# A nanobody against a Neisseriaceae periplasmic protein

The target is a periplasmic protein from Neisseriaceae, possibly just one domain of it.

Target sequence: MKKALFVLLTASALFANAADKEPQIQSNSSSVTDNAFINSIAAASIGMGAKEPLAISETQANGKQTLIVSGSNGTTCRIPVANNHMTGISCK

Starting nanobody, numbered sequentially along the chain: QVKLEESGGGLVQAGGSLRLSCAASERLFDYDRMAWFRQAPGAEREFVAVIVIGDGRGYYADSVKGRFTISRDNAKVTVYLQMNNLKREDTAVYFCAVFRIDPRRPGFIDSEYWGQGTQVTVSS

Co-folded model of the target and the binder:
């Protein structure tokens, strides 16, 4: 009973339809707050191999904004951003 | 070195549909991801969609989700972008790109190649 209860709760909570719904973003410390744009950034990163949940942060150098998207699998995507558009993506 | 050729662009009225094709000159099976980006006149390039070549799963920018579908035909080494319910803001040059992930470092892109683009113009 106790083990069956833990397994049922864990399985339900962890895997239900994540792929068909909004991306799971654990944290966003970037300056980007628009949900549609954040969802696009997450979708691109997941498509390139970053695993949910994602952590989003930001770096800025020489006036250029870059979002850093870290997957739970260790994949990290760098996404240059200009005028609320993703102009590329590079993941490692 | 792979070469990519986009086709299927053109002039279409708002509400219409187009299907873009991106044909690779070489084996797509050596590549892991293929994506569409677009660039409107005077604007920055922006992400549209990406497909995982191995399983065919697509991921989309929020602005095109539900209207655009990315798919692939591995037998012909072609990726498609079906664009439905087109709007004026979809007017852009559309580029396809292909990415190879380093097999020794999962998640690392070790090479990428871009096509020359195909024009899509949506009139009101």
């Amino acid at each position: 009973m106790k083990k069956a209860l833990f397994v049922l709760l864990t399985a339900s909570a962890l895997f239900a339809n994540a792929a068909d719904k909004e991306p799971q973003i654990q944290s966003n410390s970037s300056s980007v707050t628009d949900n549609a744009f954040i969802n696009s950034i997450a979708a691109a990163s997941i498509g390139m191999g970053a695993k949910e949940p994602l952590a989003i942060s930001e770096t800025q150098a020489n006036g250029k904004q870059t979002l850093i998207v870290s997957g739970s699998n260790g994949t990290t995507c760098r996404i240059p951003v200009a005028n609320n558009h993703m102009t590329g993506i590079s993941c490692k | 070195q792979v070469k990519l050729e986009e086709s299927g662009g053109g002039l279409v009225q708002a509400g219409g549909s187009l299907r873009l094709s991106c044909a690779a000159s070489e084996r797509l099976f050596d590549y892991d991801r293929m994506a569409w980006f677009r660039q409107a006149p005077g604007a920055e390039r922006e992400f549209v969609a990406v497909i995982v070549i191995g399983d065919g799963r697509g991921y989309y920018a929020d602005s095109v989700k539900g209207r655009f579908t990315i798919s692939r035909d591995n037998a012909k080494v072609t990726v498609y972008l079906q664009m439905n319910n087109l709007k004026r803001e979809d007017t852009a040059v559309y580029f396809c790109a292909v990415f190879r992930i380093d097999p020794r470092r999962p998640g690392f892109i070790d090479s990428e190649y871009w096509g020359q683009g195909t024009q899509v113009t949506v009139s009101s």

The structures and binding effects described here may be plausible, but all are computed and none is measured.

## 1. R33G, R57Y, Y59I

These swaps, one in CDR1 and two in CDR2, bring a large predicted loss. In the starting design, the binder's R33 hydrogen-bonds to the backbone of target G47 and lies against M48, while its Y59 covers A43, I46 and G47 on the same target helix. Binder R57 only grazes target D20. The mutant cannot be placed reliably, so its contacts are unknown. Removing both the arginine side chain at 33 and the ring at 59 plausibly loosens the hold on the helix.

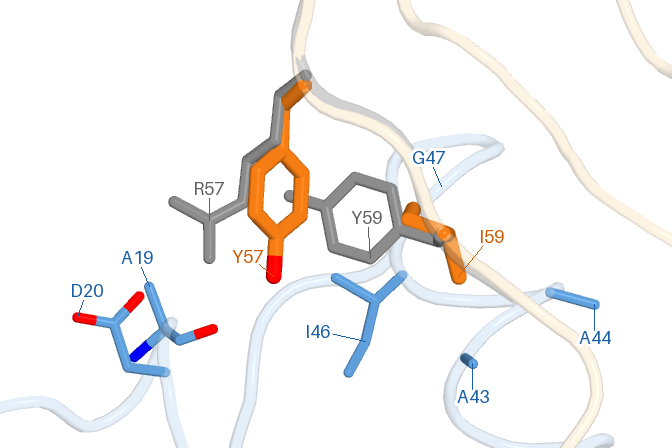
Y59I and R57Y, laid onto the earlier pose near target D20, A43, I46 and G47, with old side chains gray, new ones orange and target residues blue. Dashes in these pictures mark polar contacts in a single prediction; the text goes by what most predictions agree on, which may be fewer bonds.

## 2. R33K, Y59F, F99Q

Computed binding goes down sharply with this mutant, again without a trustworthy pose. Two swaps look mild: lysine keeps the charge of R33, and phenylalanine keeps the ring of Y59. However, lysine lacks arginine's flat, hydrogen-bonding guanidinium group. The third swap makes binder F99, a CDR3 residue resting on target M48, polar. Any of these could matter, and the starting design remains the running best.

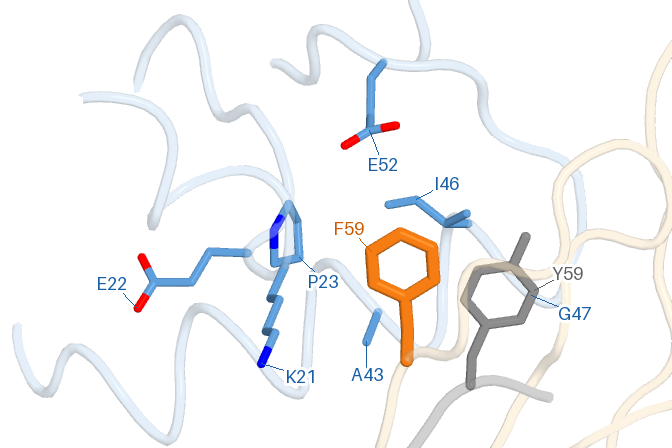
Y59F beside target A43, I46 and G47.

## 3. M34V

With M34V alone, the nanobody is predicted to bind far more tightly. Neither methionine nor valine at this CDR1 position keeps up any contact with the target, yet the pose shifts. Position 34 usually points into a nanobody's core, so a shorter, branched side chain might reposition the loop carrying its neighbor R33. That is an inference, since direct contacts do not explain the gain. This mutant becomes the running best.

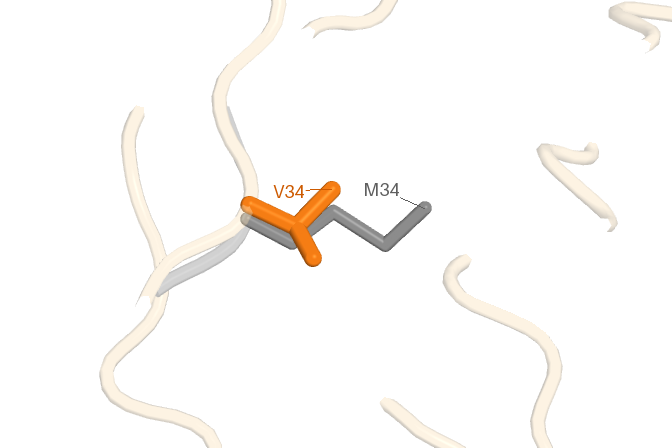
M34V, with no target residue near enough to be drawn.

## 4. R33S, F108R

This pair causes a large predicted loss and leaves the pose uncertain. Serine is probably too short to reach target G47 and M48 as the binder's R33 does. In CDR3, F108 lies against K92, the target's last residue. An aromatic ring suits the hydrocarbon stem of a lysine, whereas arginine would bring a like charge close to it.

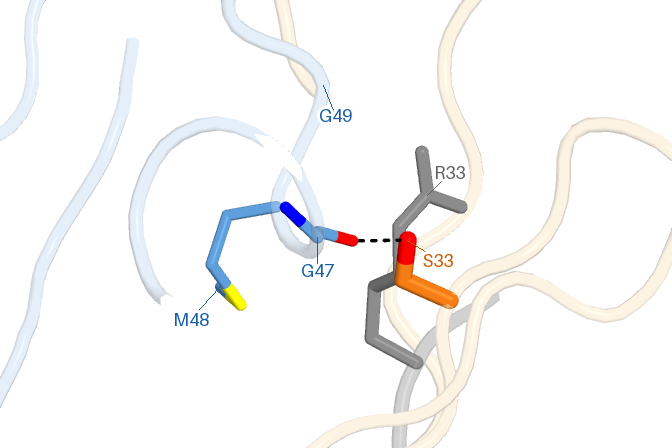
R33S near target G47, M48 and G49.

## 5. R33N, F108L

Computed binding again goes down steeply, and no dependable complex emerges. Leucine at binder position 108 avoids the possible charge repulsion with target K92, but that does not rescue the pair. Asparagine can donate hydrogen bonds, though it has much less reach than arginine. Suspicion falls on the loss of R33, which neither this mutant nor the previous one tests alone.

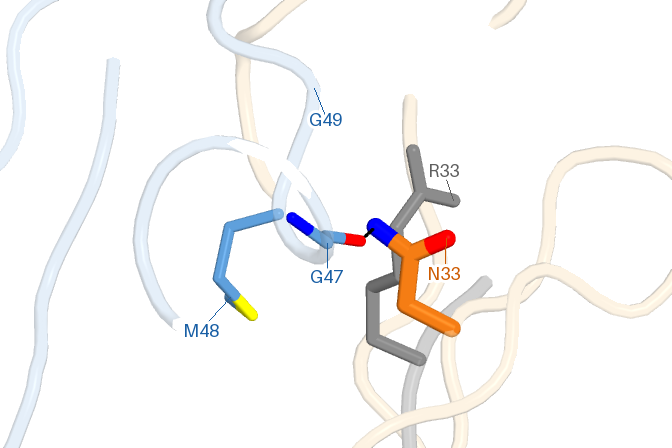
R33N near target G47, M48 and G49.

## 6. V52Q, F99V

This mutant is predicted to bind much more weakly. Binder V52, in CDR2, only brushes target G47, whereas Q52 sits against it and hydrogen-bonds to the backbone of I46. Binder V99 still touches target M48, but I109 in CDR3 no longer does. In the framework, E44 takes over from F37 in touching target T87. The new hydrogen bond evidently does not make up for the other changes, perhaps because M48 is less well enclosed.

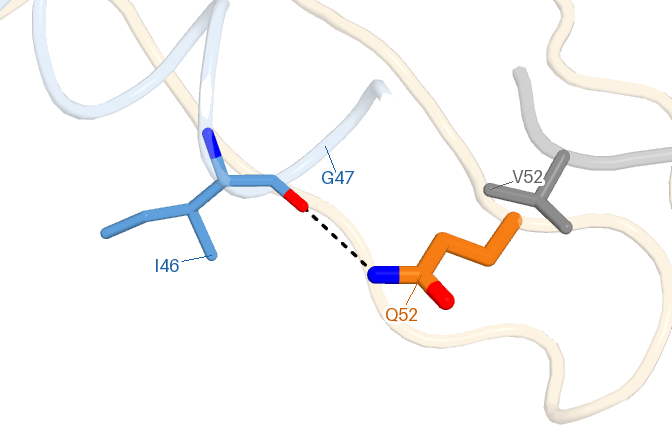
V52Q beside target I46 and G47.

## 7. Y59T

On its own, Y59T gives a predicted loss. The binder's tyrosine spans target A43, I46 and G47. Threonine keeps A43 and G47 and adds a hydrogen bond to the backbone of A43, but no longer reaches I46. Alanine and glycine leave a flat patch on a helix, and a broad ring probably covers it better than a small polar group can.

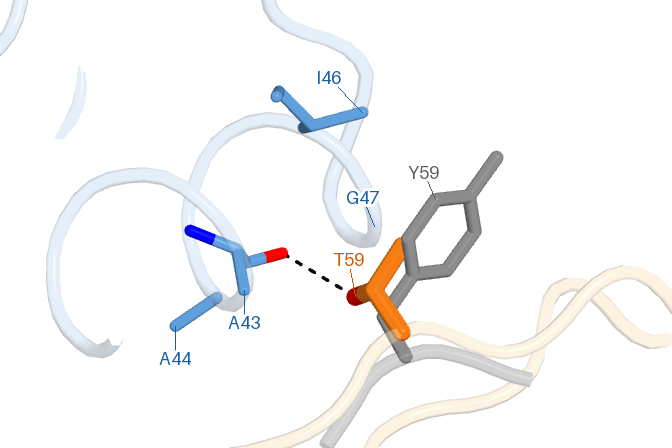
Y59T against target A43, A44, I46 and G47.

## 8. V50N, I101V, F108L

Computed binding goes down with this combination. Binder N50, in CDR2, keeps valine's contact with target G47 and adds a hydrogen bond to the backbone of A44. In CDR3, V101 skims target M48 as isoleucine did, and L108 still meets K92. Binder P106 gains a backbone hydrogen bond to target T75, while F37 loses T87. The cost of burying an amide or of removing a ring could outweigh the new bonds. The M34V design remains the running best.

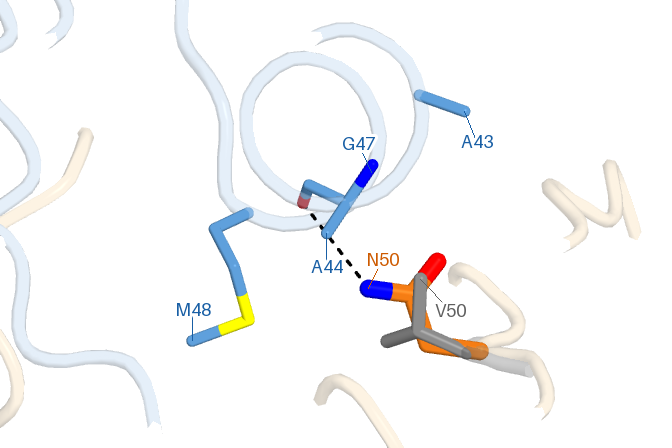
V50N near target A43, A44, G47 and M48.

## 9. F99Y, F108Y

Together these CDR3 swaps produce a predicted gain. Each adds a hydroxyl while keeping the ring, and the partners stay the same: binder Y99 rests on target M48, and Y108 on K92. Tyrosine may suit partly exposed positions, with its ring against the target and its hydroxyl in water. No new contact accounts for the gain, however, and neither swap can be credited alone. Both join V34 in the running best.

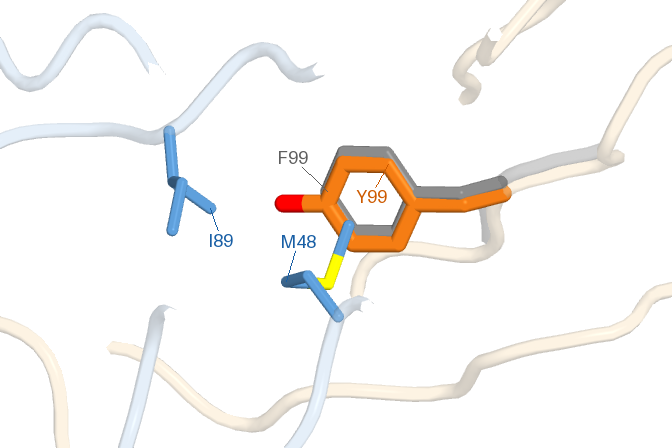
F99Y beside target M48 and I89.

## 10. R33Y, V52N, I109Y

A large predicted loss follows these swaps. Binder Y33 touches target G47 and M48 but lacks arginine's hydrogen bond to G47, and N52 gives up valine's faint contact there. Binder Y109 still meets target M48 and C91, but the backbone hydrogen bond between position 109 and C91 disappears. Bulky rings thus keep touching the target while bonds to its backbone are lost, which may explain the drop.

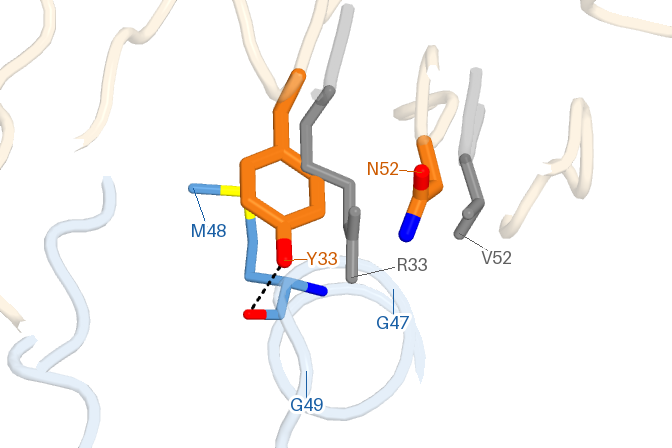
R33Y and V52N near target G47, M48 and G49.

## 11. R57S, Y108F, S111E

Here the nanobody is predicted to bind far more weakly. Binder positions 57 and 111 have no lasting target contact before or after, and F108 lies against target K92 as tyrosine did. However, binder G107 loses its backbone hydrogen bond with K92, suggesting that CDR3 sits differently. The other two swaps also make the binder more negative. The loss therefore cannot be assigned to the missing hydroxyl.

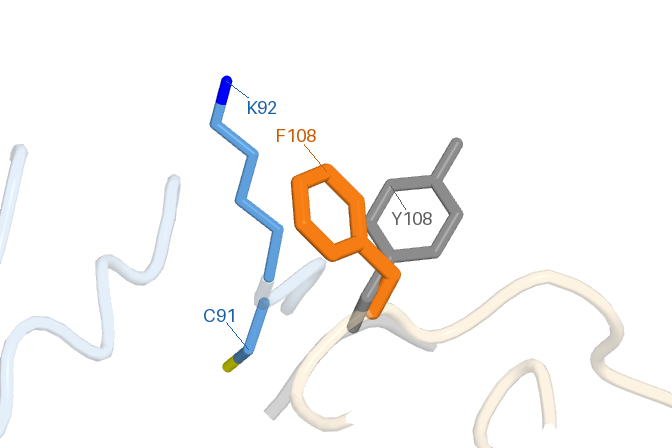
Y108F beside target C91 and K92.

## 12. Y31N

Computed binding is essentially unchanged by Y31N. Neither side chain at this CDR1 position engages the target, which fits its tolerance of a much smaller residue. Binder Y99 picks up a contact with target I89, with no evident benefit. The swap is not carried forward.

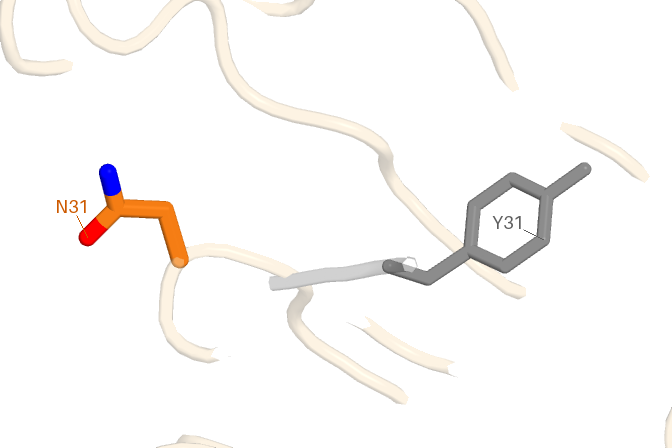
Y31N, with the old binder laid onto the new pose and no target residue near enough to be drawn.

## 13. Y108V

This single swap makes computed binding go down. Binder V108 still touches target K92, so the partner is the same. A short, branched side chain probably covers less of the lysine's long stem than a ring does. Because nothing else is swapped, this is direct evidence that the predictions prefer tyrosine to valine here.

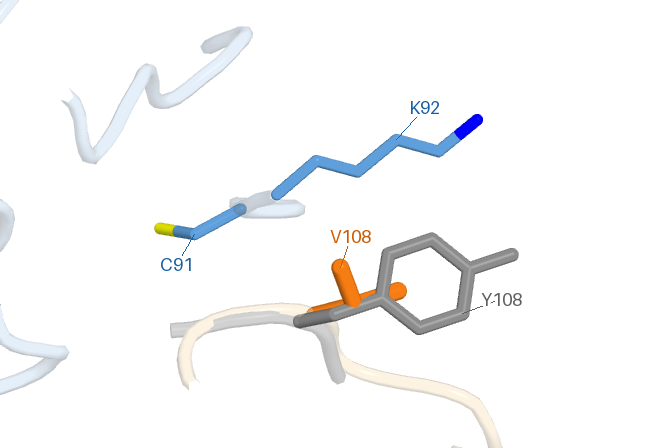
Y108V beside target C91 and K92.

## 14. V50W, I101L, G107H

This mutant suffers a large predicted loss. Binder W50 reaches beyond target G47 to M48 and I89, while L101 remains at the fringe of M48. Binder H107 keeps the backbone bond with target K92, touches G49 and T75, and hydrogen-bonds to T75 and the backbone of M48. Meanwhile, binder Y99 trades target M48 for I89, and framework E44 loses N83 and H85. The added bulk seems to displace existing contacts, so a residue with more partners need not improve the whole interface.

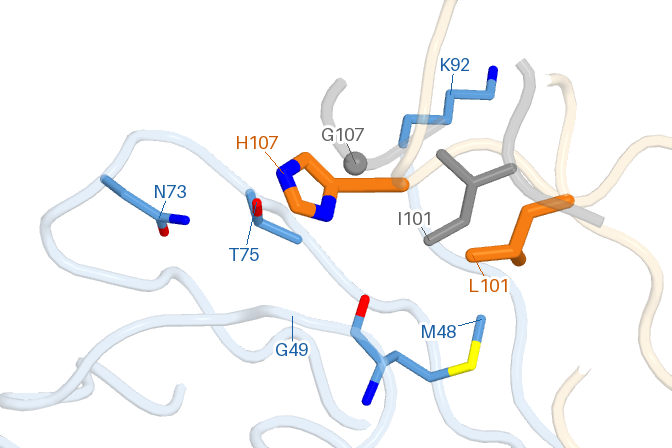
G107H and I101L near target M48, G49, N73, T75 and K92.

## 15. R33Q

With only R33Q, the nanobody is predicted to bind much more weakly, and its pose becomes unreliable. This isolates the binder arginine that bonds to target G47 and leans on M48. Glutamine can donate hydrogen bonds, but it is shorter and uncharged. Backbone carbonyls near the end of a helix are attractive partners for a positive group. Since the earlier lysine-containing mutant also fared poorly, arginine's shape may matter along with its charge.

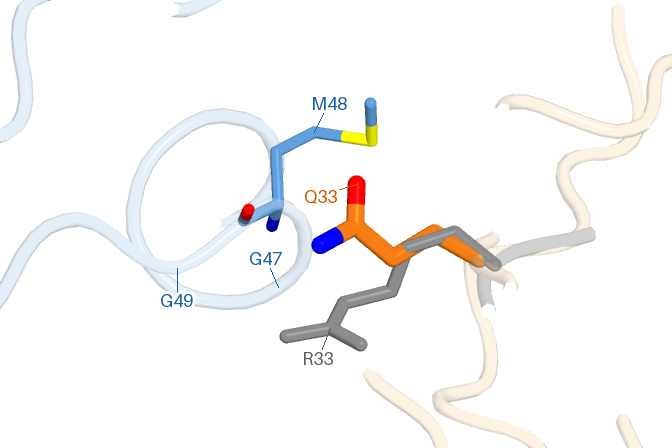
R33Q, laid onto the earlier pose near target G47, M48 and G49.

## 16. F29S, I109V, D110E

Computed binding goes up with these swaps. Binder positions 29, in CDR1, and 110, in CDR3, stay clear of the target. Binder V109 keeps both the backbone hydrogen bond and the close contact with target C91 but lets go of M48, while Y99 adds I89. Valine suits a strand-like backbone, and its smaller size may help CDR3 settle. The contacts do not single out a cause, especially as the I89 contact brought no gain with Y31N. All three swaps enter the running best.

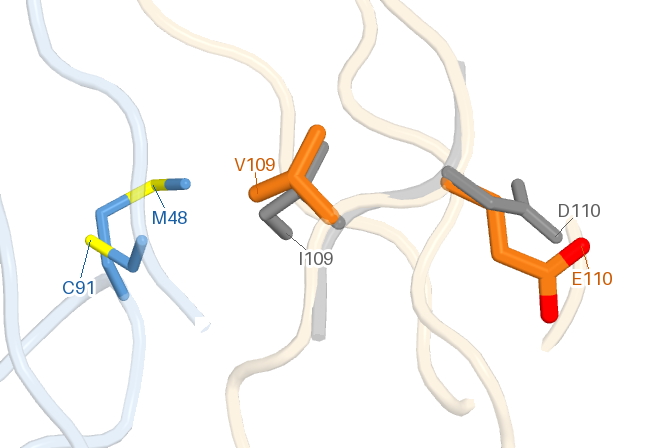
I109V and D110E near target M48 and C91.

## 17. Y31N, R57K, V109T

This combination leaves computed binding about where it was. Binder positions 31 and 57 remain out of contact with the target. Threonine, shaped much like valine, keeps the backbone pairing with target C91 and exchanges a nonpolar contact for another hydrogen bond to that residue's backbone. The trade may be roughly even, and the running best is unchanged.

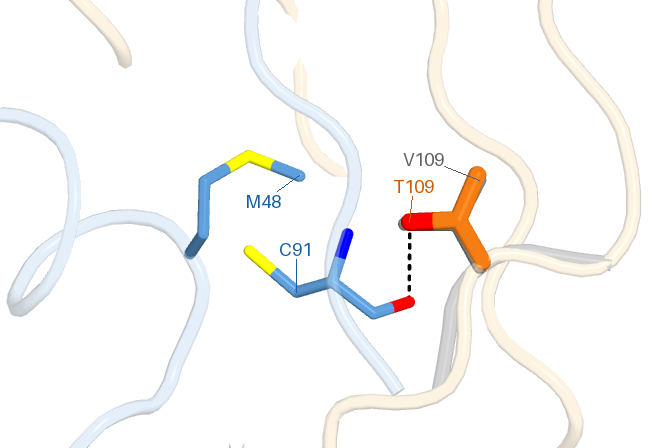
V109T beside target M48 and C91.

## 18. R33H, G107A

The result of this pair is a large predicted loss. Binder H33 preserves the hydrogen bond to target G47 and touches G47 and M48. Binder G107 now only skirts the target, whereas A107 rests against K92 and bonds with it backbone to backbone. However, the pose shifts: framework F37 loses target T87, and E46 loses its hydrogen bond to target H85. A shorter residue at 33, or a less flexible one at 107, may preserve local bonds at the expense of distant ones.

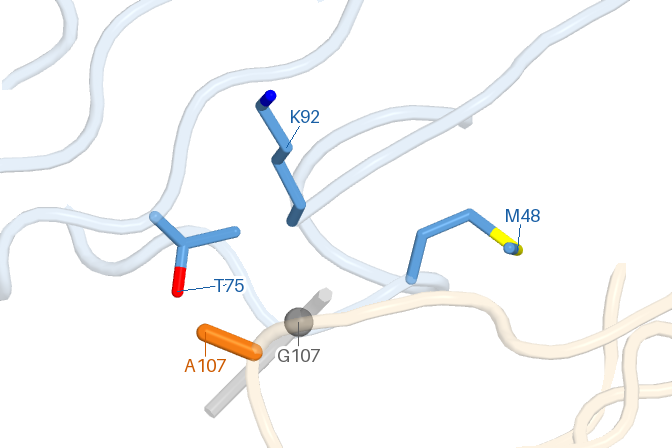
G107A near target M48, T75 and K92.

## 19. Y99D

Computed binding goes down sharply with Y99D. The binder's tyrosine lies against target M48 and I89, while aspartate retains only M48 and puts a charge beside a nonpolar surface. The damage spreads: binder F37 loses target T87, F47 loses its backbone bond with M86, and V109 no longer nestles against C91. The ring at 99 appears to support both CDR3 and framework contacts. The swap is not kept.

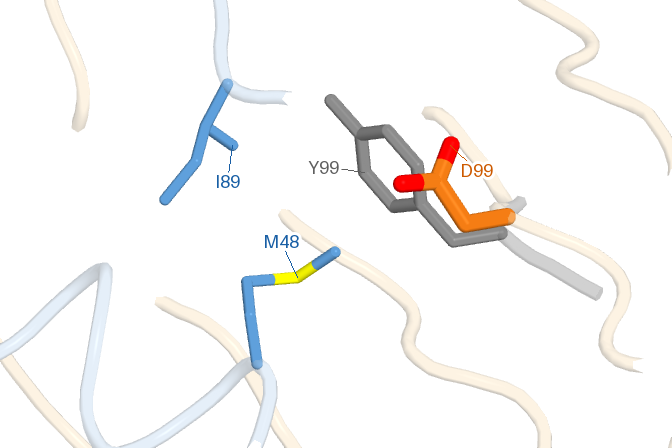
Y99D beside target M48 and I89.

## The overall best

Mutant 16 is the overall best, carrying F29S, M34V, F99Y, F108Y, I109V and D110E. It has a confidently modelled interface and is predicted to bind far more tightly than the starting design.

Final sequence: QVKLEESGGGLVQAGGSLRLSCAASERLSDYDRVAWFRQAPGAEREFVAVIVIGDGRGYYADSVKGRFTISRDNAKVTVYLQMNNLKREDTAVYFCAVYRIDPRRPGYVESEYWGQGTQVTVSS

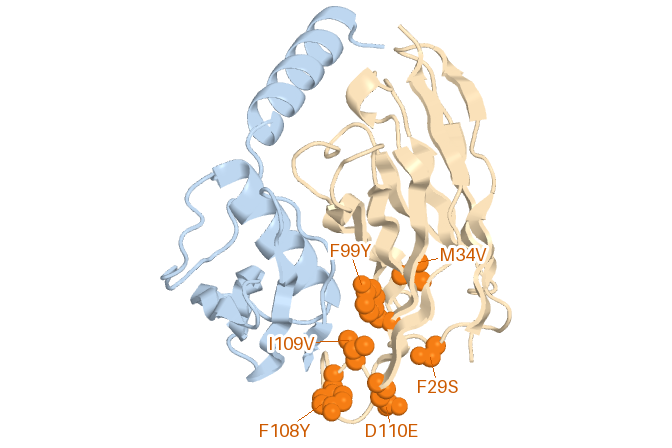
The final complex, with the target pale blue, the binder pale orange and the side chains that differ from the start as orange spheres.

## What this target wants

Along the target helix from A43 to M48, the predictions favor binder R33 for bonding to G47, a broad ring such as Y59 over the flat surface, and the compact V50. Every mutant lacking R33 shows a large predicted loss, although only glutamine is tested alone. Behind R33, they favor valine over methionine at 34, apparently for an indirect reason.

In CDR3, they favor aromatic residues, with binder Y99 against target M48 and I89, and Y108 along K92. A small, branched valine or threonine at 109 preserves backbone pairing with target C91, and binder P106 bonds through its backbone to target T75.

The framework also carries the modelled interface, though no swap tests it. Binder F37 and E44 through F47 hold the target loop from A82 to G88, with F47 also touching A44. Binder D62 meets target A36 and S40, and K65 forms a salt bridge with D20.

The predictions disfavor replacing R33, shrinking the rings at 59 or 108, and placing aspartate at 99. More tentatively, since these swaps come in combinations, they disfavor bulk at 50, 107 and 109. They favor preserving the fit across helix, loop and strand over adding a contact that disturbs it.